The target is a MoaD/ThiS family protein from a Nitrososphaeria archaeon.

Target sequence: MVKVTVKAFATIREAIGEFGKISLEFPEQVTVKNLIEVLSKNFGEKFNSEVLDDNGLPKKTIKIFVNGRDIEFLDGLSTNLKDGDEVSLIPPIAGG

Starting binder sequence: DEEEELEKNFETIFEILAEPFPEDISEGEAERQFISIIKTWMPGVSERIIRRYFKKFLEFMKEINQ

In silico complex, binder last:
Amino acid sequence: MVKVTVKAFATIREAIGEFGKISLEFPEQVTVKNLIEVLSKNFGEKFNSEVLDDNGLPKKTIKIFVNGRDIEFLDGLSTNLKDGDEVSLIPPIAGG
Amino acid sequence: DEEEELEKNFETIFEILAEPFPEDISEGEAERQFISIIKTWMPGVSERIIRRYFKKFLEFMKEINQ
């Protein structure tokens, strides 16, 4: 069992509810991409419009952190998640 | 005015990024990450200004952890 905590900020927080913090459990190890796909499926168009581009990939302006580190400094969407990992989804600020 | 708007934007950014950086992240690593984020969100802001606000961000973090 891999338990991942998702923290969503600002407008993404409103899309997922729960004050922007939810826990998801996976039977096996997953990547950041897999996590995003599950969130998209669970929360639908409100999540998709805030986070995904027209190709179904995270918008370039959305920052994704794993345990406080930007995935750009890890393996990007292919970054593997471990039990207890915390993933933050952060939209651009004010008019960004 | 423009400087007031910039300060407001950074205030919001500080609140968003107030989550503790990892215990094992160095200040240099944190600064690189901060710069990368700001360049993505506000590409017109000079690196000199970003570094100045990073120092303010560190002070902000110390105050909220008291």

All structures and binding changes here are a computer model's predictions, not measurements.

## Step 1: Position 20

What happens with P20V, in the binder's first helix, where the proline makes no lasting contact with the target?

The result is a far better predicted binder and becomes the working design. V20 rests against target F9, F65 and G68, though binder Q33 loses a backbone hydrogen bond to G68. Valine probably helps by covering the aromatic rings, and removing proline may also steady the helix.

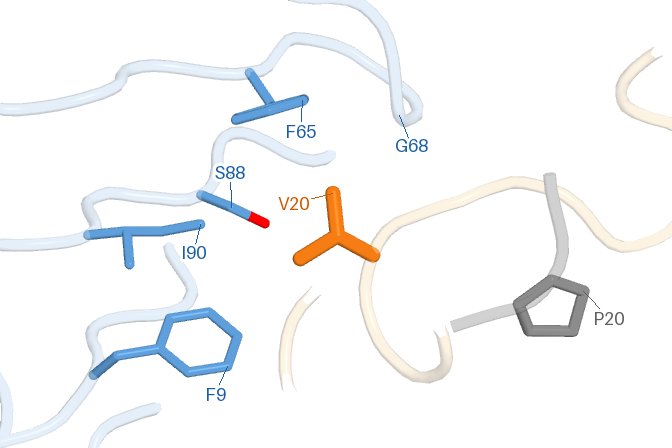
P20V near target F9, F65 and I90, with the old binder laid onto the new pose, the old side chain gray, the new one orange and target residues blue. Each close-up shows one of several predicted models, with close polar atoms joined by dashes; the text goes by what most predictions agree on, which may be fewer bonds.

## Step 2: Positions 9, 32 and 37

Binder N9 touches target I93, while in the second helix R32 meets F73 and I37 meets K63 and F65. How does N9M+R32Y+I37D fare?

It is a poorer predicted binder. M9 moves to target A94, and Y32 stays with F73. D37 forms a salt bridge with K63 but leaves F65 and sits near the like-charged D70. That trade may be the cost, though the swaps are not separated.

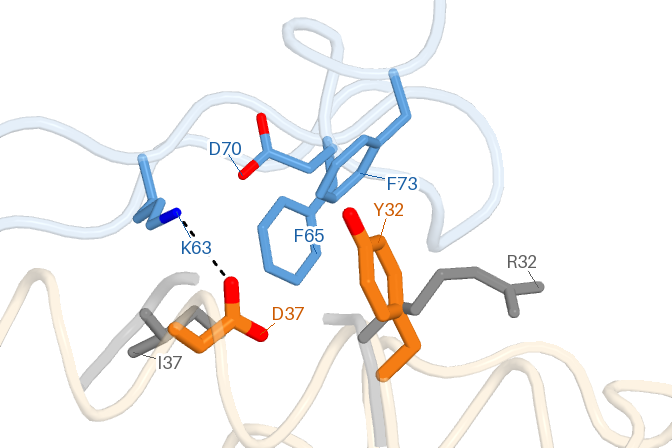
I37D and R32Y beside target K63, F65, D70 and F73.

## Step 3: Positions 16 and 32

With binder I16 against target I90 and R32 against F73, what does I16L+R32K do?

Predicted binding stays about level. L16 keeps I90 and adds target F9, while K32 still lies along F73. Both swaps preserve the side chain's character, which may explain the tolerance.

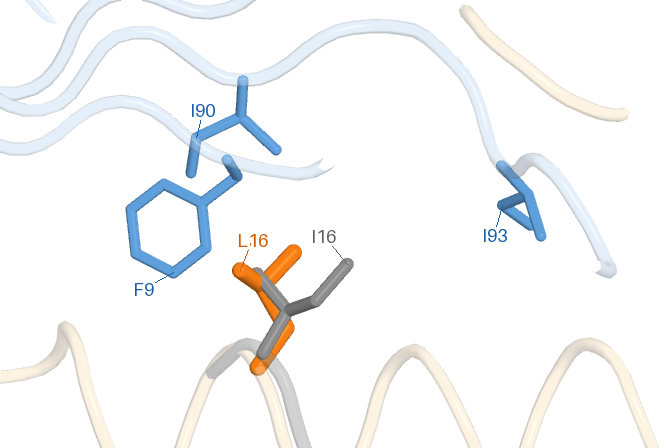
I16L with target F9, I90 and I93.

## Step 4: Position 33

Binder Q33 touches target R69 and F73 and hydrogen-bonds to the backbone of D70. What follows from Q33A?

The design is neither a better nor a poorer predicted binder. A33 only grazes F65 and F73, but binder S36 gains a hydrogen bond to D70 and T40 reaches T61, perhaps making up the loss.

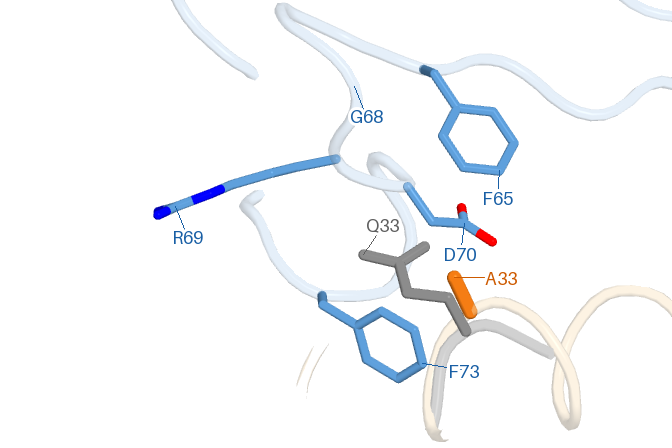
Q33A near target F65, R69, D70 and F73.

## Step 5: Positions 19 and 33

Binder E19 lies against target K7 and F9, forming a salt bridge with K7, and Q33 meets R69, D70 and F73. What about E19I+Q33R?

This pair gives a far poorer predicted binder. The model cannot place it reliably, so its contacts are uncertain. Isoleucine cannot keep the salt bridge, and arginine might be repelled by target R69, but either explanation is conjecture.

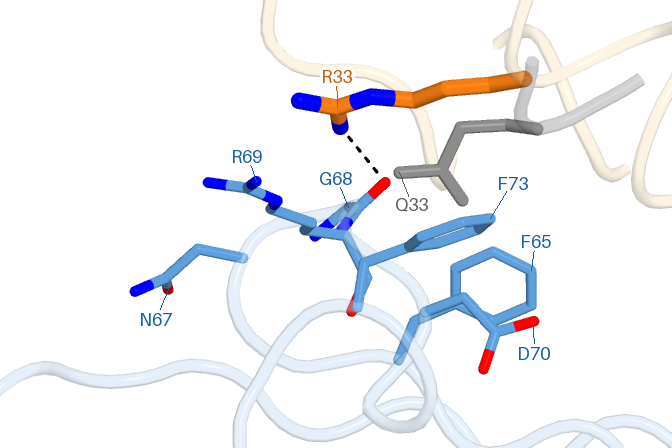
Q33R with target F65, R69, D70 and F73.

## Step 6: Positions 19 and 21

How does E19N+F21W perform, replacing the binder's partner for target K7 and F9 along with a loop residue that just brushes F65 and G68?

A poorer predicted binder results. N19 loses the salt bridge and F9, hardly reaching K7, and W21 gets no more contact than phenylalanine did. Binder L17 picks up F65 as I37 leaves it. The lost charge pair is a plausible cause, but the tryptophan could share the blame.

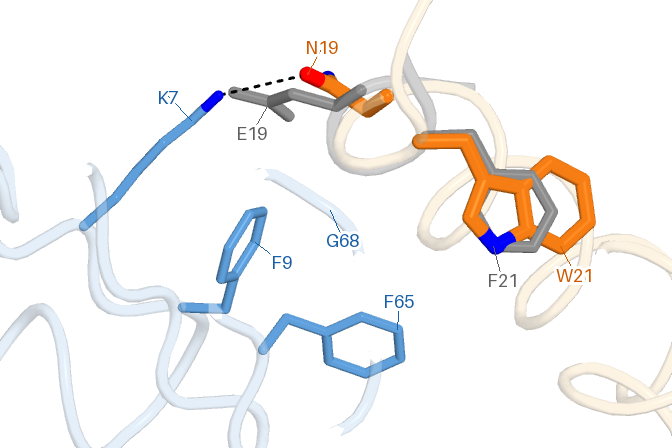
E19N and F21W near target K7, F9, F65 and G68.

## Step 7: Position 29

Binder E29, in the second helix, forms a salt bridge with target R69. What does shortening it with E29D do?

Predicted binding is essentially unchanged. D29 makes the same bridge, so this loop arginine seems able to meet an acid of either length.

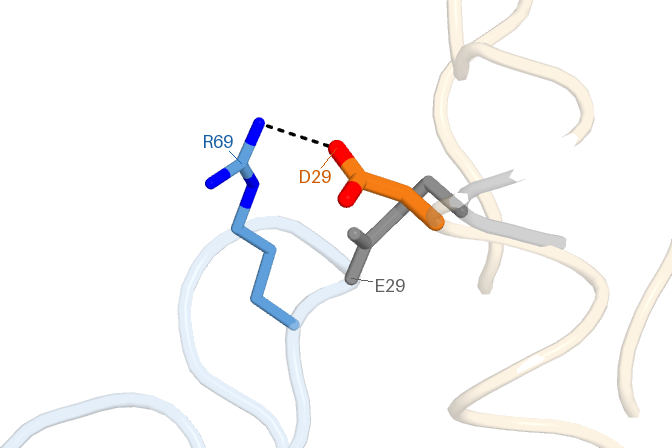
E29D beside target R69.

## Step 8: Positions 9 and 11

In the binder's first helix, N9 touches target I93 and E11 has no regular partner. Where does N9R+E11Y lead?

It leads to a comparable predicted binder. R9 reaches G95 in the target's tail, apparently exchanging one peripheral contact for another, and Y11 stays off the interface.

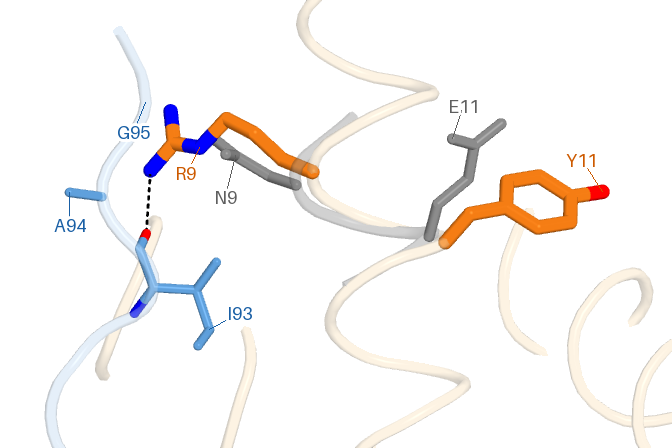
N9R and E11Y, with target I93, A94 and G95.

## Step 9: Position 16

What is the effect of I16V, which trims the binder side chain resting on target I90?

The swap makes a better predicted binder and joins the working design. V16 touches target F9 and I93 as well as I90. Binder Q33 regains its hydrogen bond to the G68 backbone, while V20 leaves G68. Since leucine brought no gain in step 3, the smaller size may be what lets the helix settle into this nonpolar patch.

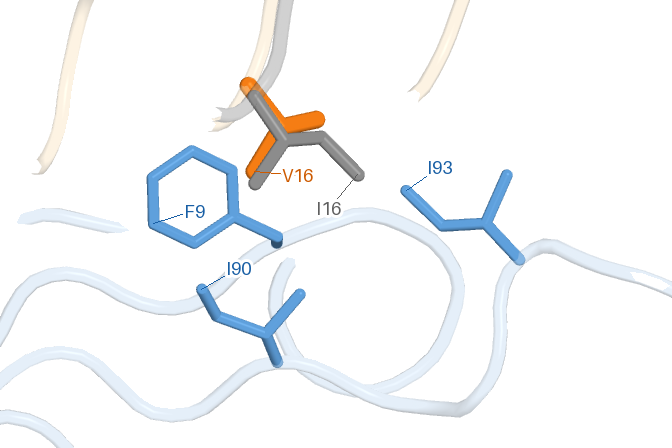
I16V among target F9, I90 and I93.

## Step 10: Position 9

Binder N9 now touches target A94. What does N9R do alone?

It leaves predicted binding much as it was. R9 hydrogen-bonds to the backbone of I93, while binder M42 loses contact with A94. A bond to this probably flexible tail may be worth little.

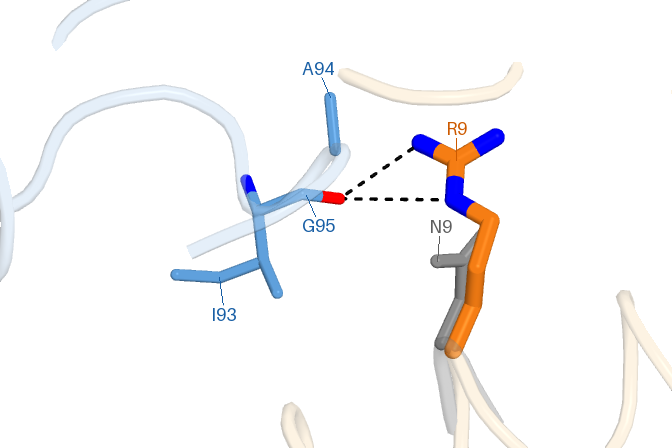
N9R beside target I93, A94 and G95.

## Step 11: Position 59

Binder E59 sits in the third helix without a stable target contact. How does E59V compare?

The two are about equal as predicted binders. V59 also stays clear of the target, which likely explains why losing the charge matters so little.

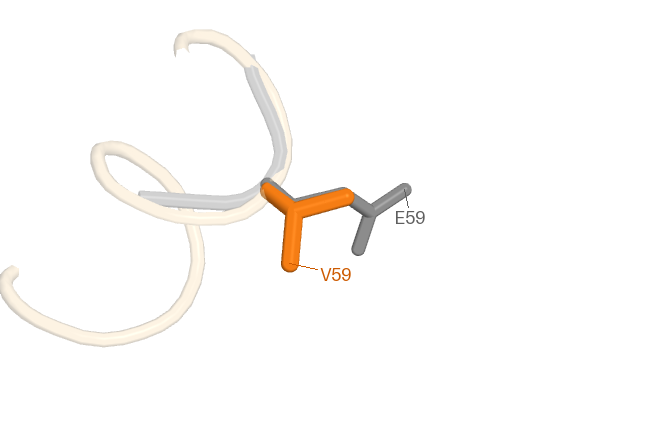
E59V, with no target residue close enough to be drawn.

## Step 12: Position 37

Binder I37 lies against target K63 and F65. What happens when I37Y puts a ring there?

The design becomes a poorer predicted binder. Y37 keeps both partners and adds I90, and binder E5 gains a hydrogen bond to the G95 backbone. However, binder Q33 and W41 lose their hydrogen bonds to the backbones of G68 and T61. The bulky ring probably shifts the second helix out of its fit.

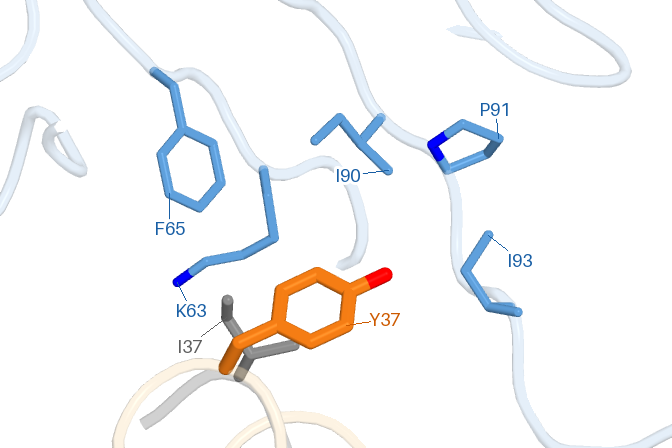
I37Y among target K63, F65, I90, P91 and I93.

## Step 13: Position 36

One position earlier, binder S36 touches target F73. How does S36Y turn out?

It is no better or poorer as a predicted binder. Y36 spreads across target K63, D70, E72 and F73. There seems to be room for a ring here, but covering mostly charged residues may earn little.

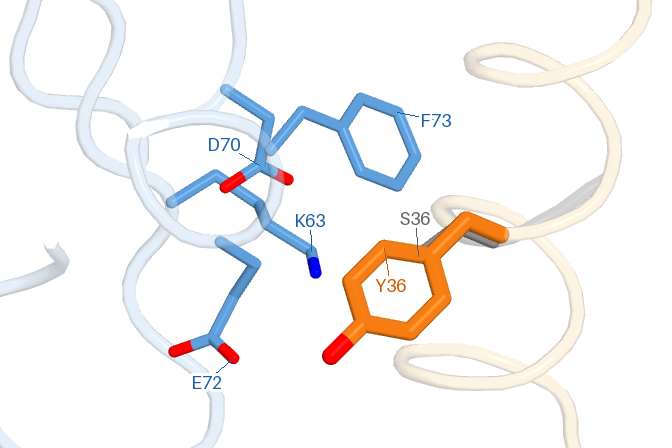
S36Y with target K63, D70, E72 and F73.

## Step 14: Positions 9, 29 and 63

Binder N9 touches target A94, E29 pairs with R69, and the binder's E63, in the third helix, lies off the interface. What comes of N9R+E29L+E63R?

Together they yield a far better predicted binder, and all three enter the working design. R9 hydrogen-bonds to the I93 backbone and touches G95, L29 lies along R69, and R63 finds no partner. Binder V20 gains S88 and I90, and F21 settles on F65, although E19 parts from K7 and S36 from F73.

N9R alone was neutral, which points to the other swaps or the combination. Leucine against the arginine's hydrocarbon stem may suit the site better than an exposed salt bridge, but E29L is never tested alone.

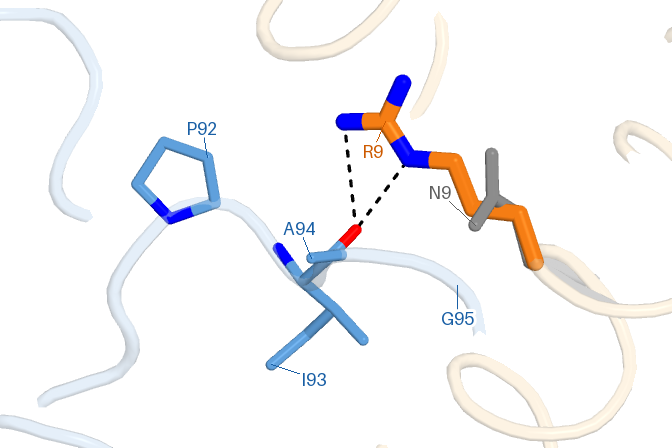
N9R near target P92, I93, A94 and G95.

## Step 15: Positions 16 and 40

Binder V16 contacts target F9, I90 and I93, and T40, in the second helix, contacts T61 and K63. What does V16E+T40W bring?

It brings a far poorer predicted binder. E16 retains only I93, and W40 meets K60 and K63. Placing a charge in the nonpolar patch is probably costly, though the tryptophan's bulk may also contribute.

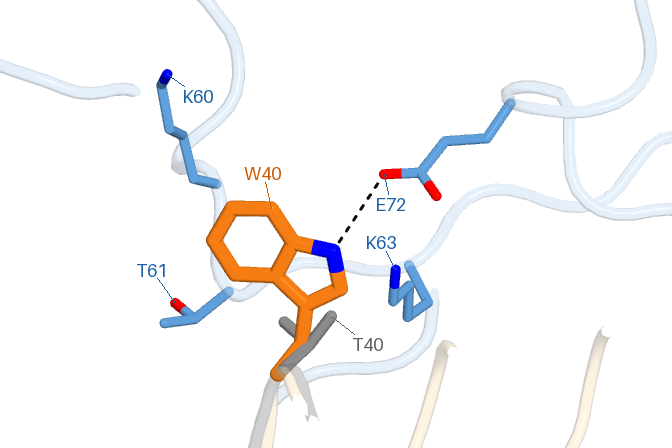
T40W beside target K60, T61, K63 and E72.

## Step 16: Positions 12 and 37

With binder T12 against target I93 and I37 against K63 and F65, how does T12A+I37L do?

This is a better predicted binder, and it becomes the working design. A12 hardly reaches I93, while L37 keeps both partners. Binder E19 recovers its salt bridge with K7, and S36 returns to F73 while losing a hydrogen bond to K63. Leucine and alanine both favor helices and may ease the fit, but neither can be credited alone.

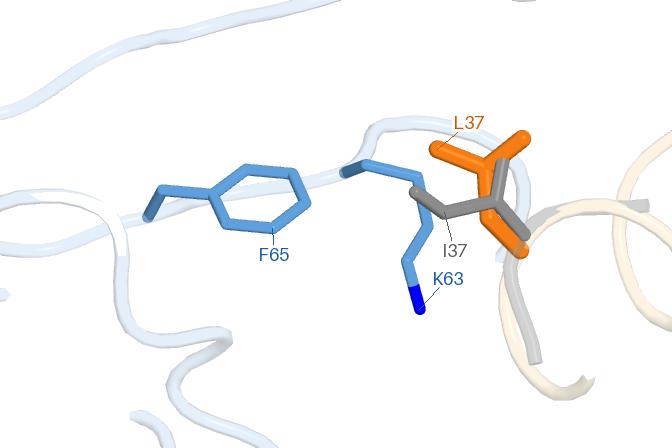
I37L against target K63 and F65.

## Step 17: Position 20

Binder V20 now sits among target F9, F65, S88 and I90. What does the polar swap V20N do?

It makes a poorer predicted binder. N20 keeps the nonpolar neighbors and hydrogen-bonds to S88, but binder V16 loses F9 and L37 loses F65. The new bond probably cannot repay the cost of burying an amide among oily side chains.

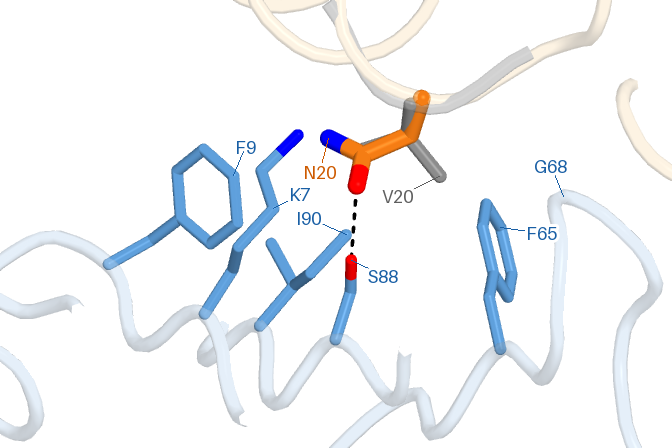
V20N among target F9, F65, S88 and I90.

## Step 18: Position 36

Binder S36 hydrogen-bonds to target E72 and touches F73. What changes with S36N?

Predicted binding holds roughly steady, so serine stays. N36 keeps those contacts and adds a hydrogen bond to D70, while binder E19 loses its salt bridge with K7. The gain and loss may cancel.

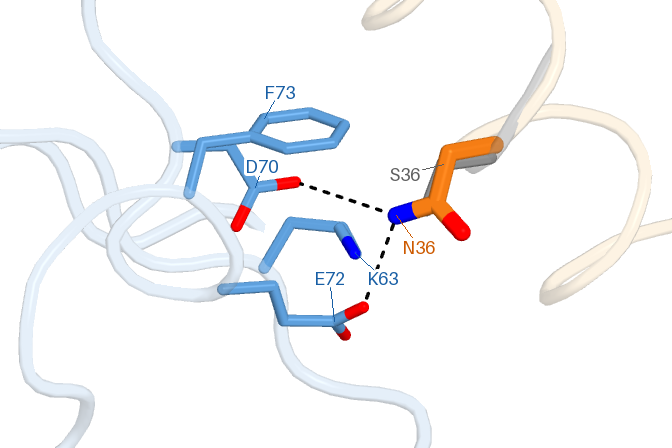
S36N near target K63, D70, E72 and F73.

## What the target wants

The best design comes from step 16. It carries N9R+T12A+I16V+P20V+E29L+I37L+E63R and is a far better predicted binder than the start.

Final binder sequence: DEEEELEKRFEAIFEVLAEVFPEDISEGLAERQFISLIKTWMPGVSERIIRRYFKKFLEFMKRINQ

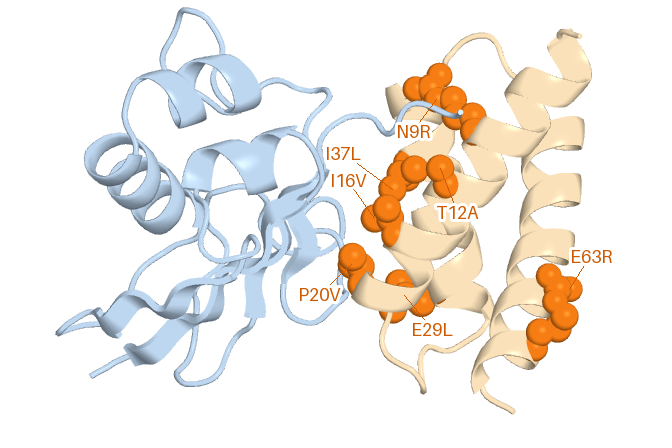
The final complex, with the target pale blue, the binder pale orange and side chains that differ from the start as orange spheres.

The predictions favor compact nonpolar side chains over target F9, F65, I90 and I93. Valine suits binder positions 16 and 20, with I13 and F21 alongside, and position 37 prefers a medium aliphatic residue such as leucine. Binder W41, never swapped, contacts target K63 and I90 through I93 and hydrogen-bonds to the T61 backbone.

Around this center, the predictions favor keeping glutamate at binder position 19, near target K7, although its salt bridge comes and goes. Leucine at 29 and arginine at 9 belong to a favorable combination, but neither is shown to help alone. Position 36 accepts varied side chains, 33 tolerates alanine, and swaps off the interface at 11 and 59 change little.

The predictions argue against a polar residue at binder position 20 or a bulky ring at 37, even though each adds an interaction. Acids at 16 or 37, arginine at 33 and tryptophan at 21 or 40 also appear in poorer predicted binders, but only alongside other swaps, so those warnings are less certain.